# Tuning a nanobody against Mini-ribonuclease 3

The surface this nanobody covered on Mini-ribonuclease 3 from Peptoniphilus was made of two helical stretches and the tail at the end of the chain. It offered a small hydrophobic patch, bordered by aspartates and glutamates.

Target sequence: MDENLNIFLSKGKILTKDQARQYSPLALAFIGDGVYELFIRTKVLNKNKKASTLHRESAREVKASAQARKILEIMDLLEEDEIYIFKRGRNAKPHTMAKNASVIDYKNATGLEALFGYLYLTGQDLRMSQLIDLMEEK

Starting nanobody (VHH): QVQLVESGGGLVQAGGSLRLSCAASGFTDSIKYTAWFRRAPGKEREFVAAIRWSRGSAFYTDSVKGRFTISRDHAKNTVSLQMNSLRPEDTAVYYCATYLRGGSKKYWGQGTRVTVSA

Here is the predicted structure of the unmutated complex.
């Protein structure tokens, strides 16, 4: 078994699916935002790129419009529980909205982040990697 | 535009094997991944397997893991689904779908029927 970053960050606290579902969708999106960005930053990391390039590439992929497009492109490939969590995050009522994102993009991005929060808290590291691979443009 | 031609369906006894193929033509340079779906009588279409075109990483729904293998052949622009240890519940029309980079465009084949008899 590949011991990976999720085990490092969540050591001793892997939740069951039922336990993770008890978190509010915005709480799931809160942690999922960080988890998703970590995966993206790891993907773009390259010793031969300037820091400004790394920042630009990661920002392009984590902004709400990019997240929204990517999750919608793979919606058919999600499992039933994953769809449920995504919809909870998408339909959650936010306190604030990003200034430069459409309402639809913001909601779909929040759904994606909630999904990654759920997968992270339940220890589904391989699944997160598979979804990232399916979302890649190249 | 991408066109998909499915083949390999048929009648097989439980425990047997079939190999489905999905040949792509047209603007295939932008293919991101190809997936197989199936629709059993009286049920909604469900995901079966997917493969990333460029690097070959594969993903399966739980009910087919260990029995089905998805693969691709760059030279022939085809994606195959090897189905082993078939069960009557695998009876369905199988569809391939190809997803393109840079958008939500996807293309579907006509489907190929798989019947698994007891």
């Amino acid at each position: 078994m590949d011991e990976n970053l999720n085990i490092f960050l969540s050591k001793g606290k892997i939740l069951t699916k039922d336990q993770a579902r008890q978190y509010s969708p915005l709480a799931l999106a809160f942690i999922g935002d960080g988890v998703y960005e970590l995966f993206i930053r790891t993907k773009v990391l390259n010793k031969n790129k300037k820091a400004s390039t790394l920042h630009r590439e990661s920002a392009r992929e984590v902004k709400a419009s990019a997240q929204a497009r990517k999750i919608l492109e793979i919606m058919d490939l999600l499992e039933e529980d994953e769809i449920y969590i995504f919809k909870r995050g998408r339909n959650a009522k936010p306190h604030t909205m990003a200034k430069n994102a459409s309402v639809i993009d913001y909601k779909n991005a929040t759904g994606l982040e909630a999904l990654f929060g759920y997968l992270y808290l339940t220890g589904q590291d391989l699944r997160m990697s598979q979804l990232i691979d399916l979302m890649e443009e190249k | 535009q991408v066109q998909l031609v499915e083949s390999g369906g048929g009648l097989v006894q439980a425990g047997g094997s079939l190999r489905l193929s999905c040949a792509a033509s047209g603007f295939t340079d932008s293919i991101k991944y190809t997936a197989w779906f199936r629709r059993a009588p009286g049920k909604e279409r469900e995901f079966v397997a997917a493969i990333r075109w460029s690097r070959g990483s594969a993903f399966y729904t739980d009910s087919v893991k260990g029995r089905f293998t998805i693969s691709r052949d760059h030279a022939k622009n085809t994606v195959s689904l090897q189905m082993n240890s078939l069960r009557p519940e695998d009876t369905a029309v199988y569809y391939c779908a190809t997803y393109l980079r840079g958008g939500s465009k996807k293309y579907w084949g006509q489907g190929t029927r798989v019947t698994v008899s007891a």

Numbering runs sequentially along each chain, without an antibody scheme. Target I74, L77 and L134 formed the patch, while target E73, D76, D133, E136 and E137 supplied much of the surrounding charge. All structures and binding outcomes here were computed, and none was measured.

## 1. F59K/K106R

In the starting nanobody, F59 in CDR2 rested against target Q130, and K106 in CDR3 formed a salt bridge with target D76. With F59K/K106R, predicted binding came out weaker than for the starting design, which was retained.

The variant could not be placed reliably on the target. Since arginine preserved the charge at 106, losing the aromatic ring at 59 seemed the likelier cause, but neither change was tried alone.

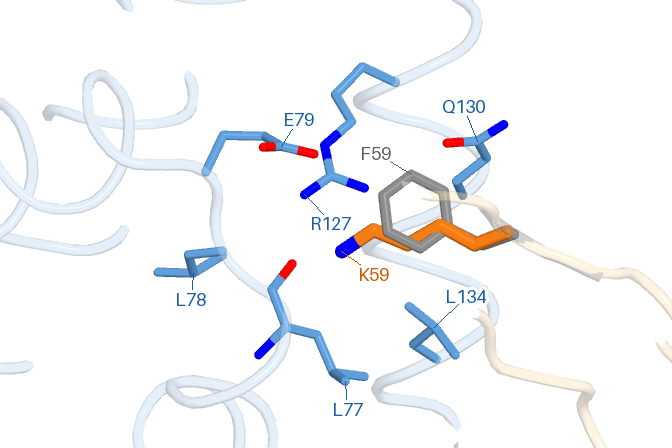
F59K laid onto the earlier design's pose near target L77, Q130 and L134, with the old side chain gray, the new one orange and target residues blue. In every panel, a dashed line is a polar contact in that particular model; some don't hold up in repeat predictions, and the text doesn't count them.

## 2. K32H/G103K/S104Y

K32 in CDR1 formed a salt bridge with target E73. In CDR3, G103 only grazed that glutamate, and S104 had no consistent partner. The K32H/G103K/S104Y variant was predicted to reduce affinity and was dropped.

No dependable binding geometry emerged. Histidine is shorter than lysine and mostly uncharged at neutral pH, so it may have given up the salt bridge, although the CDR3 changes could also have contributed.

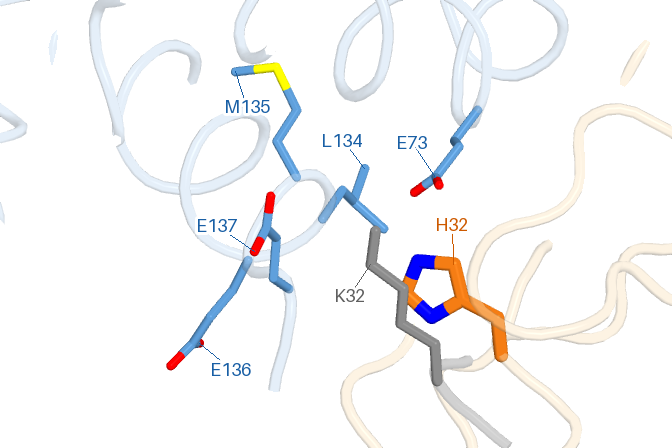
K32H with target E73 and the stretch from L134 to E137.

## 3. Y33W/S57A/K106R

Y33 in CDR1 lay against target L77 and L134 and hydrogen-bonded to the backbone of target E73. S57 in CDR2 hydrogen-bonded to target D133, and K106 paired with target D76. The binder bearing Y33W/S57A/K106R was modelled to engage the target less tightly than the starting design and was set aside.

Its position on the target was uncertain. Tryptophan may have been too bulky for the patch, and alanine had no hydroxyl to offer the aspartate, but the three effects could not be separated.

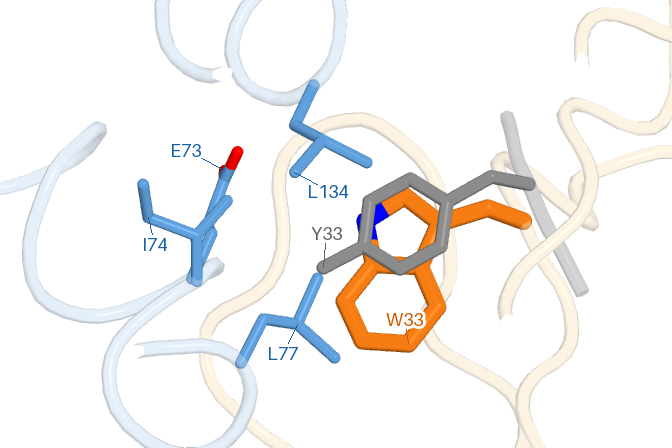
Y33W among target E73, I74, L77 and L134.

## 4. Y33F

Y33F removed just the hydroxyl from the tyrosine that bonded to the target's E73 backbone and touched its L77 and L134. Predicted binding improved greatly, and this became the best design so far.

F33 kept both leucine contacts and also reached target I74. In CDR2, R52 gained a salt bridge with target D133 while losing its packing against target E136, and R55 gained a hydrogen bond to the target's D133 backbone. A purely nonpolar ring probably settled better into the patch, outweighing the lost hydrogen bond. Burying a hydroxyl means stripping away its water, a cost that a hydrogen bond does not always repay.

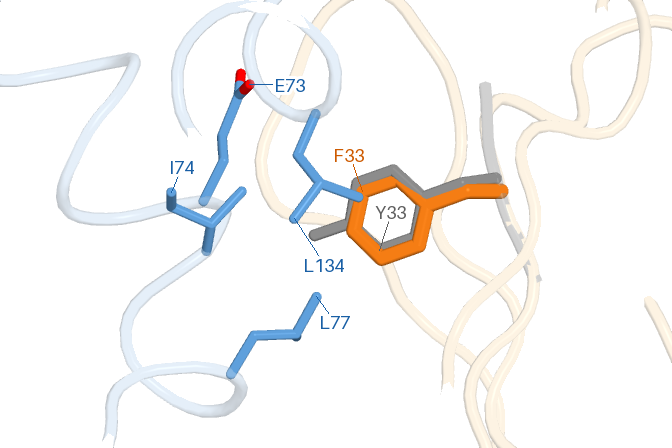
Y33F with target E73, I74, L77 and L134.

## 5. G102V

G102V put a branched side chain on a CDR3 glycine whose backbone hydrogen-bonded to target E137. Per the model, it probably impaired recognition of the target, so the glycine stayed.

V102 made no lasting contact. Target E137 also lost its salt bridge with binder K32 and its packing with binder R101. The loop likely needed glycine's small size or backbone freedom to lie against the target's tail.

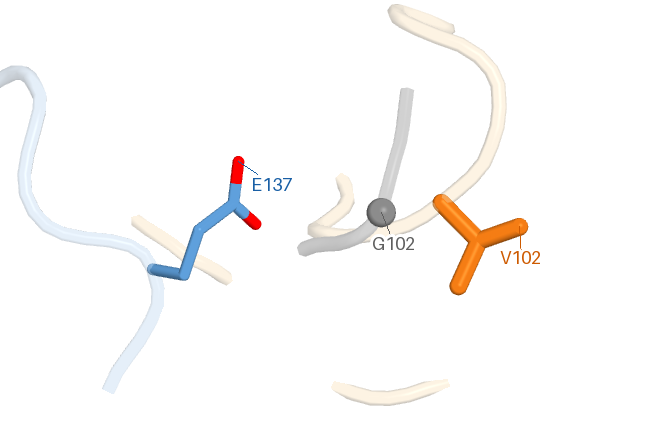
G102V and target E137.

## 6. K32G/S57H/G103K

In the best design so far, K32 formed salt bridges with target E73 and E137, S57 bonded to target D133, and G103 brushed target E73. The predicted consequence of K32G/S57H/G103K was greatly weakened binding, and the changes were discarded.

The complex was too uncertain for contacts to be read. Removing a lysine that served both glutamates was a plausible cause. However, both variants that replaced K32 also carried G103K, so the blame remained unassigned.

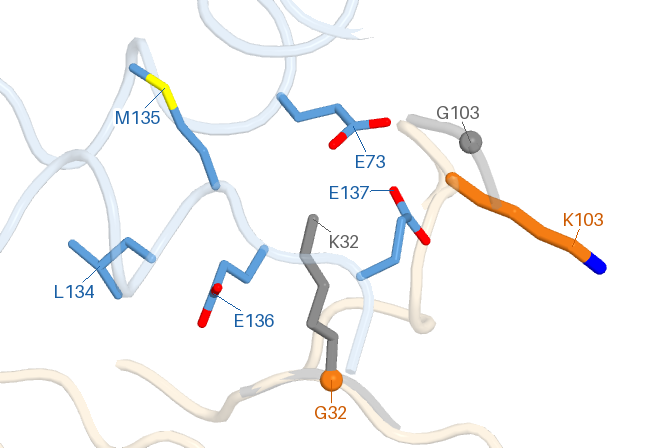
K32G and G103K laid onto the earlier design's pose, near target E73, M135 and E137.

## 7. R52K/R55H

Both CDR2 arginines formed salt bridges with target D133, and R55 had another with target E136. R52 also hydrogen-bonded to the target backbone at D133, E136 and K138, as R55 did at D133 and K138. With R52K/R55H, computed binding came out stronger than for the best design so far, and both changes were carried forward.

K52 reproduced the arginine's contacts, whereas H55 made only a hydrogen bond to target D133. Contacts alone therefore did not explain the gain. Perhaps two large, positive side chains had been crowding the same aspartate.

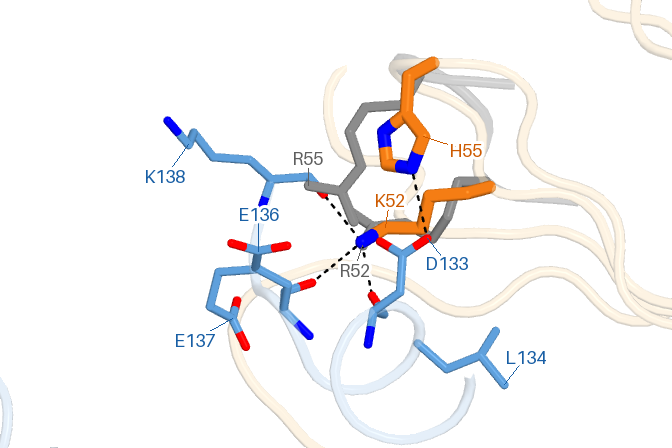
R52K and R55H beside target D133, E136 and K138.

## 8. F33Y

F33Y returned the hydroxyl to the ring that sat against target I74, L77 and L134, now alongside the new CDR2. It was predicted to be an affinity-reducing change, and F33 was kept.

Tyrosine recovered its bond to the target's E73 backbone but lost target I74, while binder F37 picked up a contact with target L77. This matched variant 4: in both backgrounds, fuller nonpolar packing at 33 appeared to be worth more than the hydrogen bond.

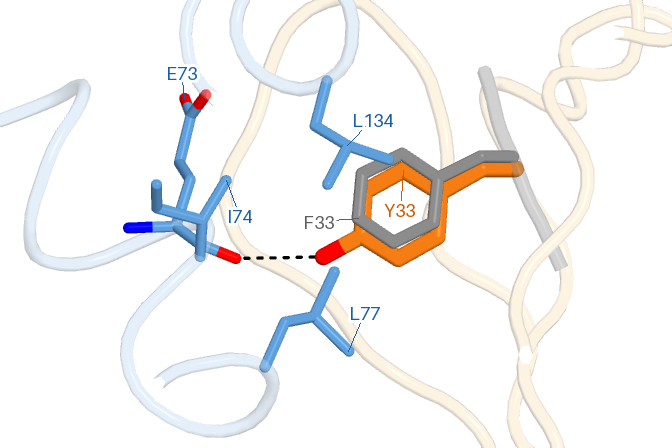
F33Y among target E73, I74, L77 and L134.

## 9. Y99I/G103R

Y99 in CDR3 hydrogen-bonded to target D76 and leaned on target L77, and the G103 backbone by now bonded to target E73. The binder bearing Y99I/G103R was expected to engage the target about as tightly as the best design so far and did not replace it.

I99 packed against target E73, which R103 hardly reached. Binder F37 gained contact with target L77 and binder K106 bonded to the target's E73 backbone, but K52 lost its salt bridge with target D133. The gains and losses may simply have cancelled.

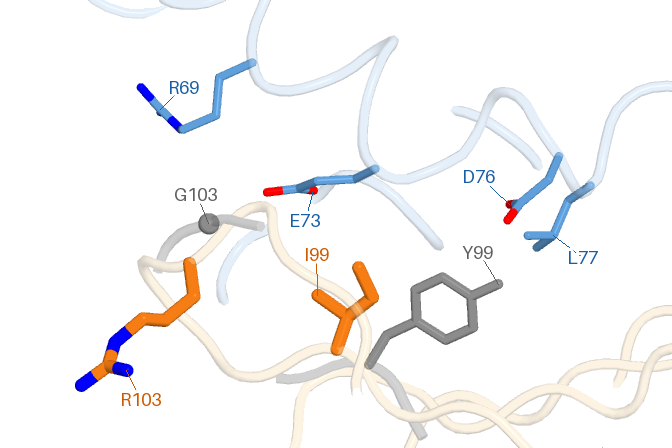
Y99I and G103R with target R69, E73, D76 and L77.

## 10. K52H/K105P

K52 held the target backbone at D133, E136 and K138 and paired with the charge of D133, while K105 in CDR3 had no regular contact. After K52H/K105P, predicted binding deteriorated sharply, so both lysines stayed.

H52 retained only the bond to the target's E136 backbone, and H55 lost its bond to target D133. Histidine probably lacked the reach and charge to gather the target's tail. Proline may also have distorted CDR3.

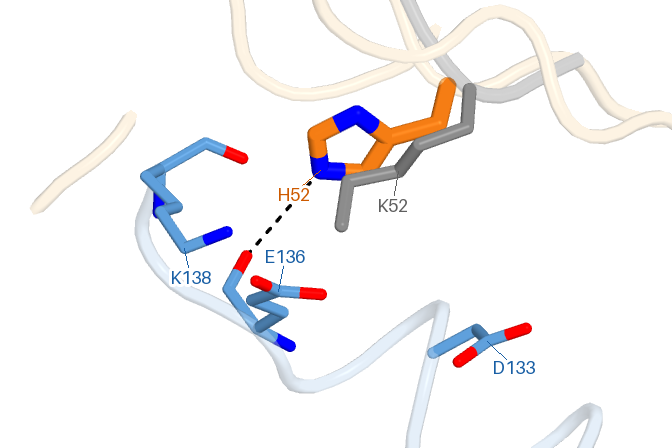
K52H with target D133, E136 and K138.

## 11. Y99R

Y99R put a positive charge in place of the tyrosine that bonded to target D76 and touched target L77. According to the model, this probably impaired recognition, and it was not adopted.

R99 lay against target E73 and bonded to its backbone, and binder F37 gained contact with target L77. The arginine formed no salt bridge despite the acids nearby, so it may have paid for partly burying its charge with little in return.

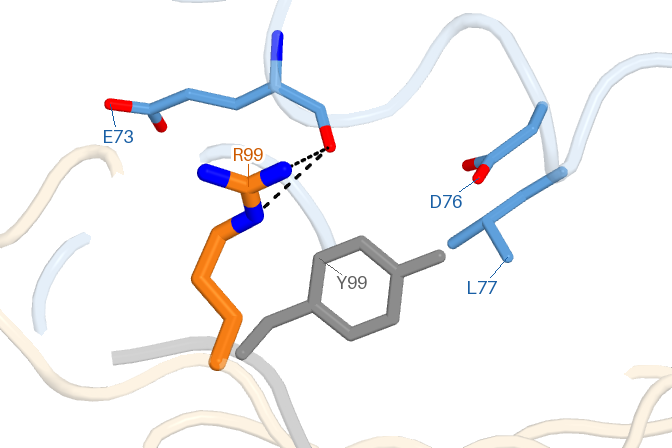
Y99R near target E73, D76 and L77.

## 12. S30R/Y99L/K105S

Of these three residues, only Y99 consistently touched the target, at D76 and L77; S30 in CDR1 and K105 in CDR3 did not. The predicted consequence of S30R/Y99L/K105S was strengthened binding, making this the best design so far.

L99 packed against target E73, and binder K106 gained a bond to that residue's backbone. R30 and S105 found no stable partners. Leucine may have fitted well along the nonpolar stem of the glutamate, and R30 may have added long-range attraction. Neither could be credited alone, especially as variant 9 made similar contacts without a net gain.

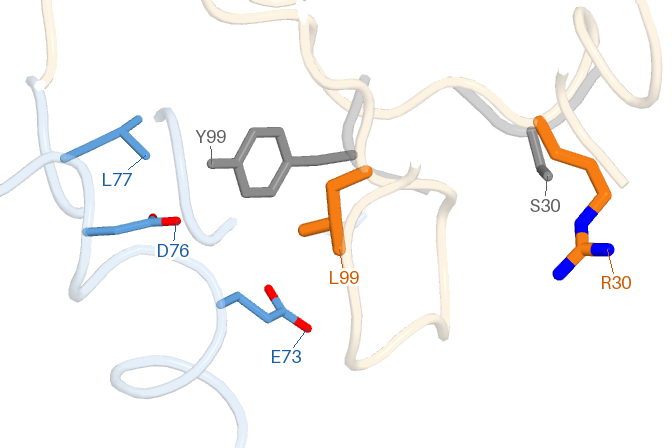
Y99L and S30R, shown with target E73, D76 and L77.

## 13. D29S/L99H/S105K

L99 rested on target E73, while D29 in CDR1 and S105 made no persistent contact. With D29S/L99H/S105K, modelled binding came out weaker than for the best design so far, which was retained.

H99 still touched target E73, but binder K106 lost its backbone bond there. S29 and K105 stayed without regular partners. A polar ring may have suited this spot less well than leucine, though indirect effects from the other changes remained possible.

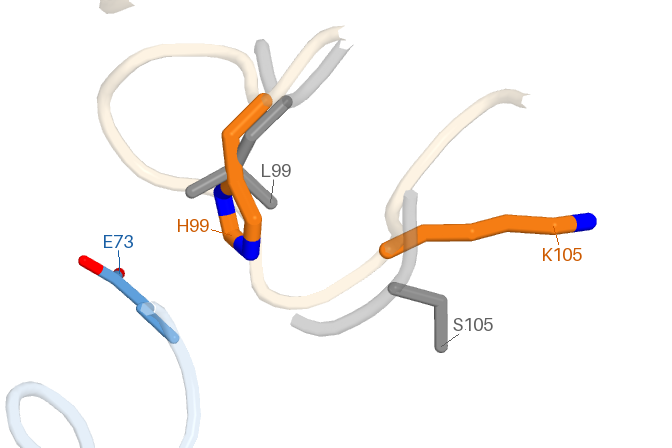
L99H and S105K, shown with target E73.

## 14. F33S/F59S/L99V

F33 covered target I74, L77 and L134, F59 lay across target Q130, D133 and L134, and L99 met target E73. The F33S/F59S/L99V variant was predicted to reduce affinity severely and was dropped.

It had no trustworthy placement on the target. All three side chains had shrunk, and exchanging two aromatic rings for serines presumably removed much of the interface's hydrophobic core.

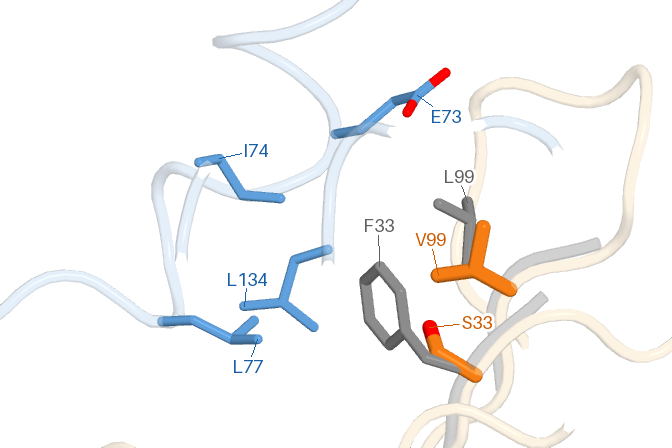
F33S and L99V laid onto the earlier design's pose, with target E73, I74, L77 and L134.

## 15. A50S/R101L

A50 in CDR2 lightly touched target L77, and R101 in CDR3 packed against target E137. The binder bearing A50S/R101L was computed to engage the target far less tightly than the best design so far, and neither change was kept.

The prediction did not settle on a clear arrangement. Leucine removed a positive charge beside the acidic tail, and serine brought a hydroxyl toward the hydrophobic patch. Either could have hurt.

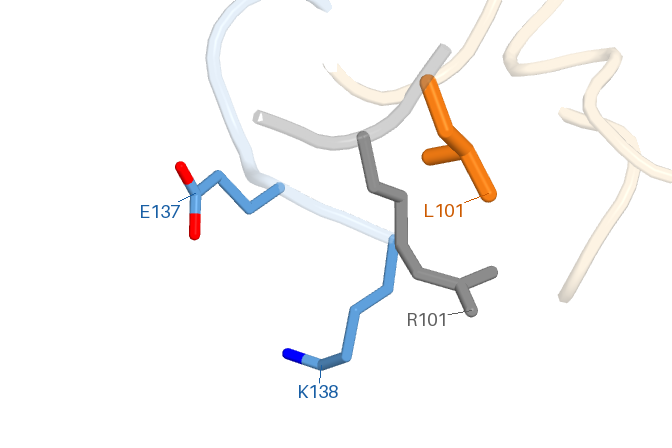
R101L with target E137 and K138.

## 16. R101P

R101P changed only the arginine lying against target E137. Per the model, it probably impaired recognition severely, so R101 stayed.

No reliable complex was available to inspect. Proline removes the charge and also restricts the backbone, here next to the glycine examined in variant 5. The loss could therefore have reflected loop shape as much as the missing arginine.

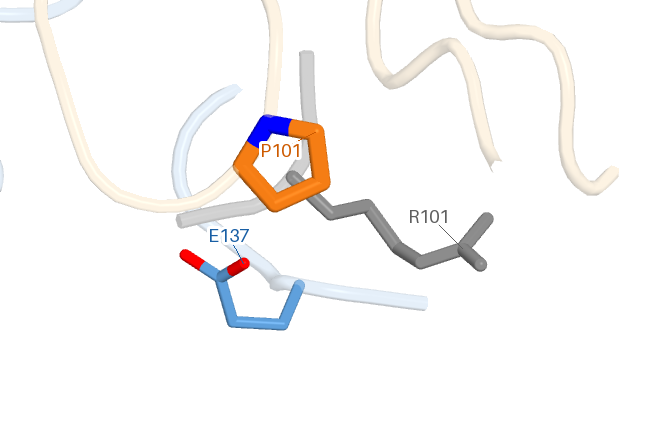
R101P laid onto the earlier design's pose beside target E137.

## The resulting design and what the target wants

The best design overall was variant 12, which carried S30R/Y33F/R52K/R55H/Y99L/K105S relative to the start. It was predicted to bind far better than the starting nanobody, with moderate confidence in the modelled interface.

Final sequence: QVQLVESGGGLVQAGGSLRLSCAASGFTDRIKFTAWFRRAPGKEREFVAAIKWSHGSAFYTDSVKGRFTISRDHAKNTVSLQMNSLRPEDTAVYYCATLLRGGSSKYWGQGTRVTVSA

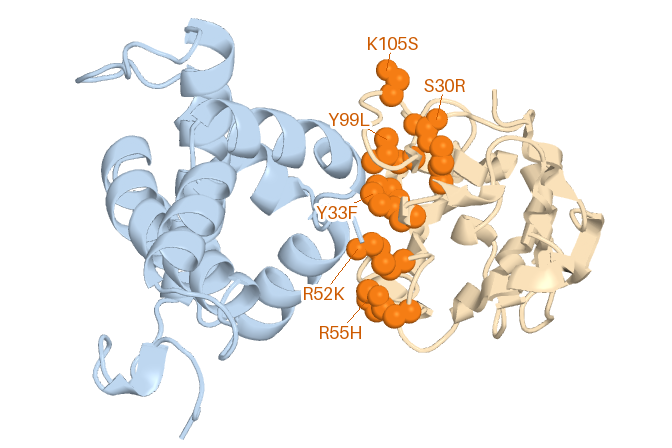
The whole final complex, with the target pale blue, the binder pale orange and the side chains that differ from the start as orange spheres.

The predictions favored a nonpolar center. The clearest preference was for phenylalanine over tyrosine at binder position 33, against target I74, L77 and L134. Binder F59 and the framework residues F37 and F47 extended the packing. Leucine at 99 fitted against target E73, although its benefit was never isolated.

Around that center, they favored positive charges and hydrogen-bond donors with specific partners: K32 for target E73 and E137, K52 for target D133 and the tail backbone, H55 and S57 for target D133, and K106 for target D76. Binder R101 and G102 were best left intact beside target E137.

As single changes, the predictions disfavored tyrosine at 33, arginine at 99, proline at 101 and valine at 102. Combined changes also argued, less directly, against shrinking the aromatic residues or replacing the lysines at 32 and 52 with shorter, neutral ones. Even on this acidic surface, adding positive charge was not enough by itself to improve predicted binding.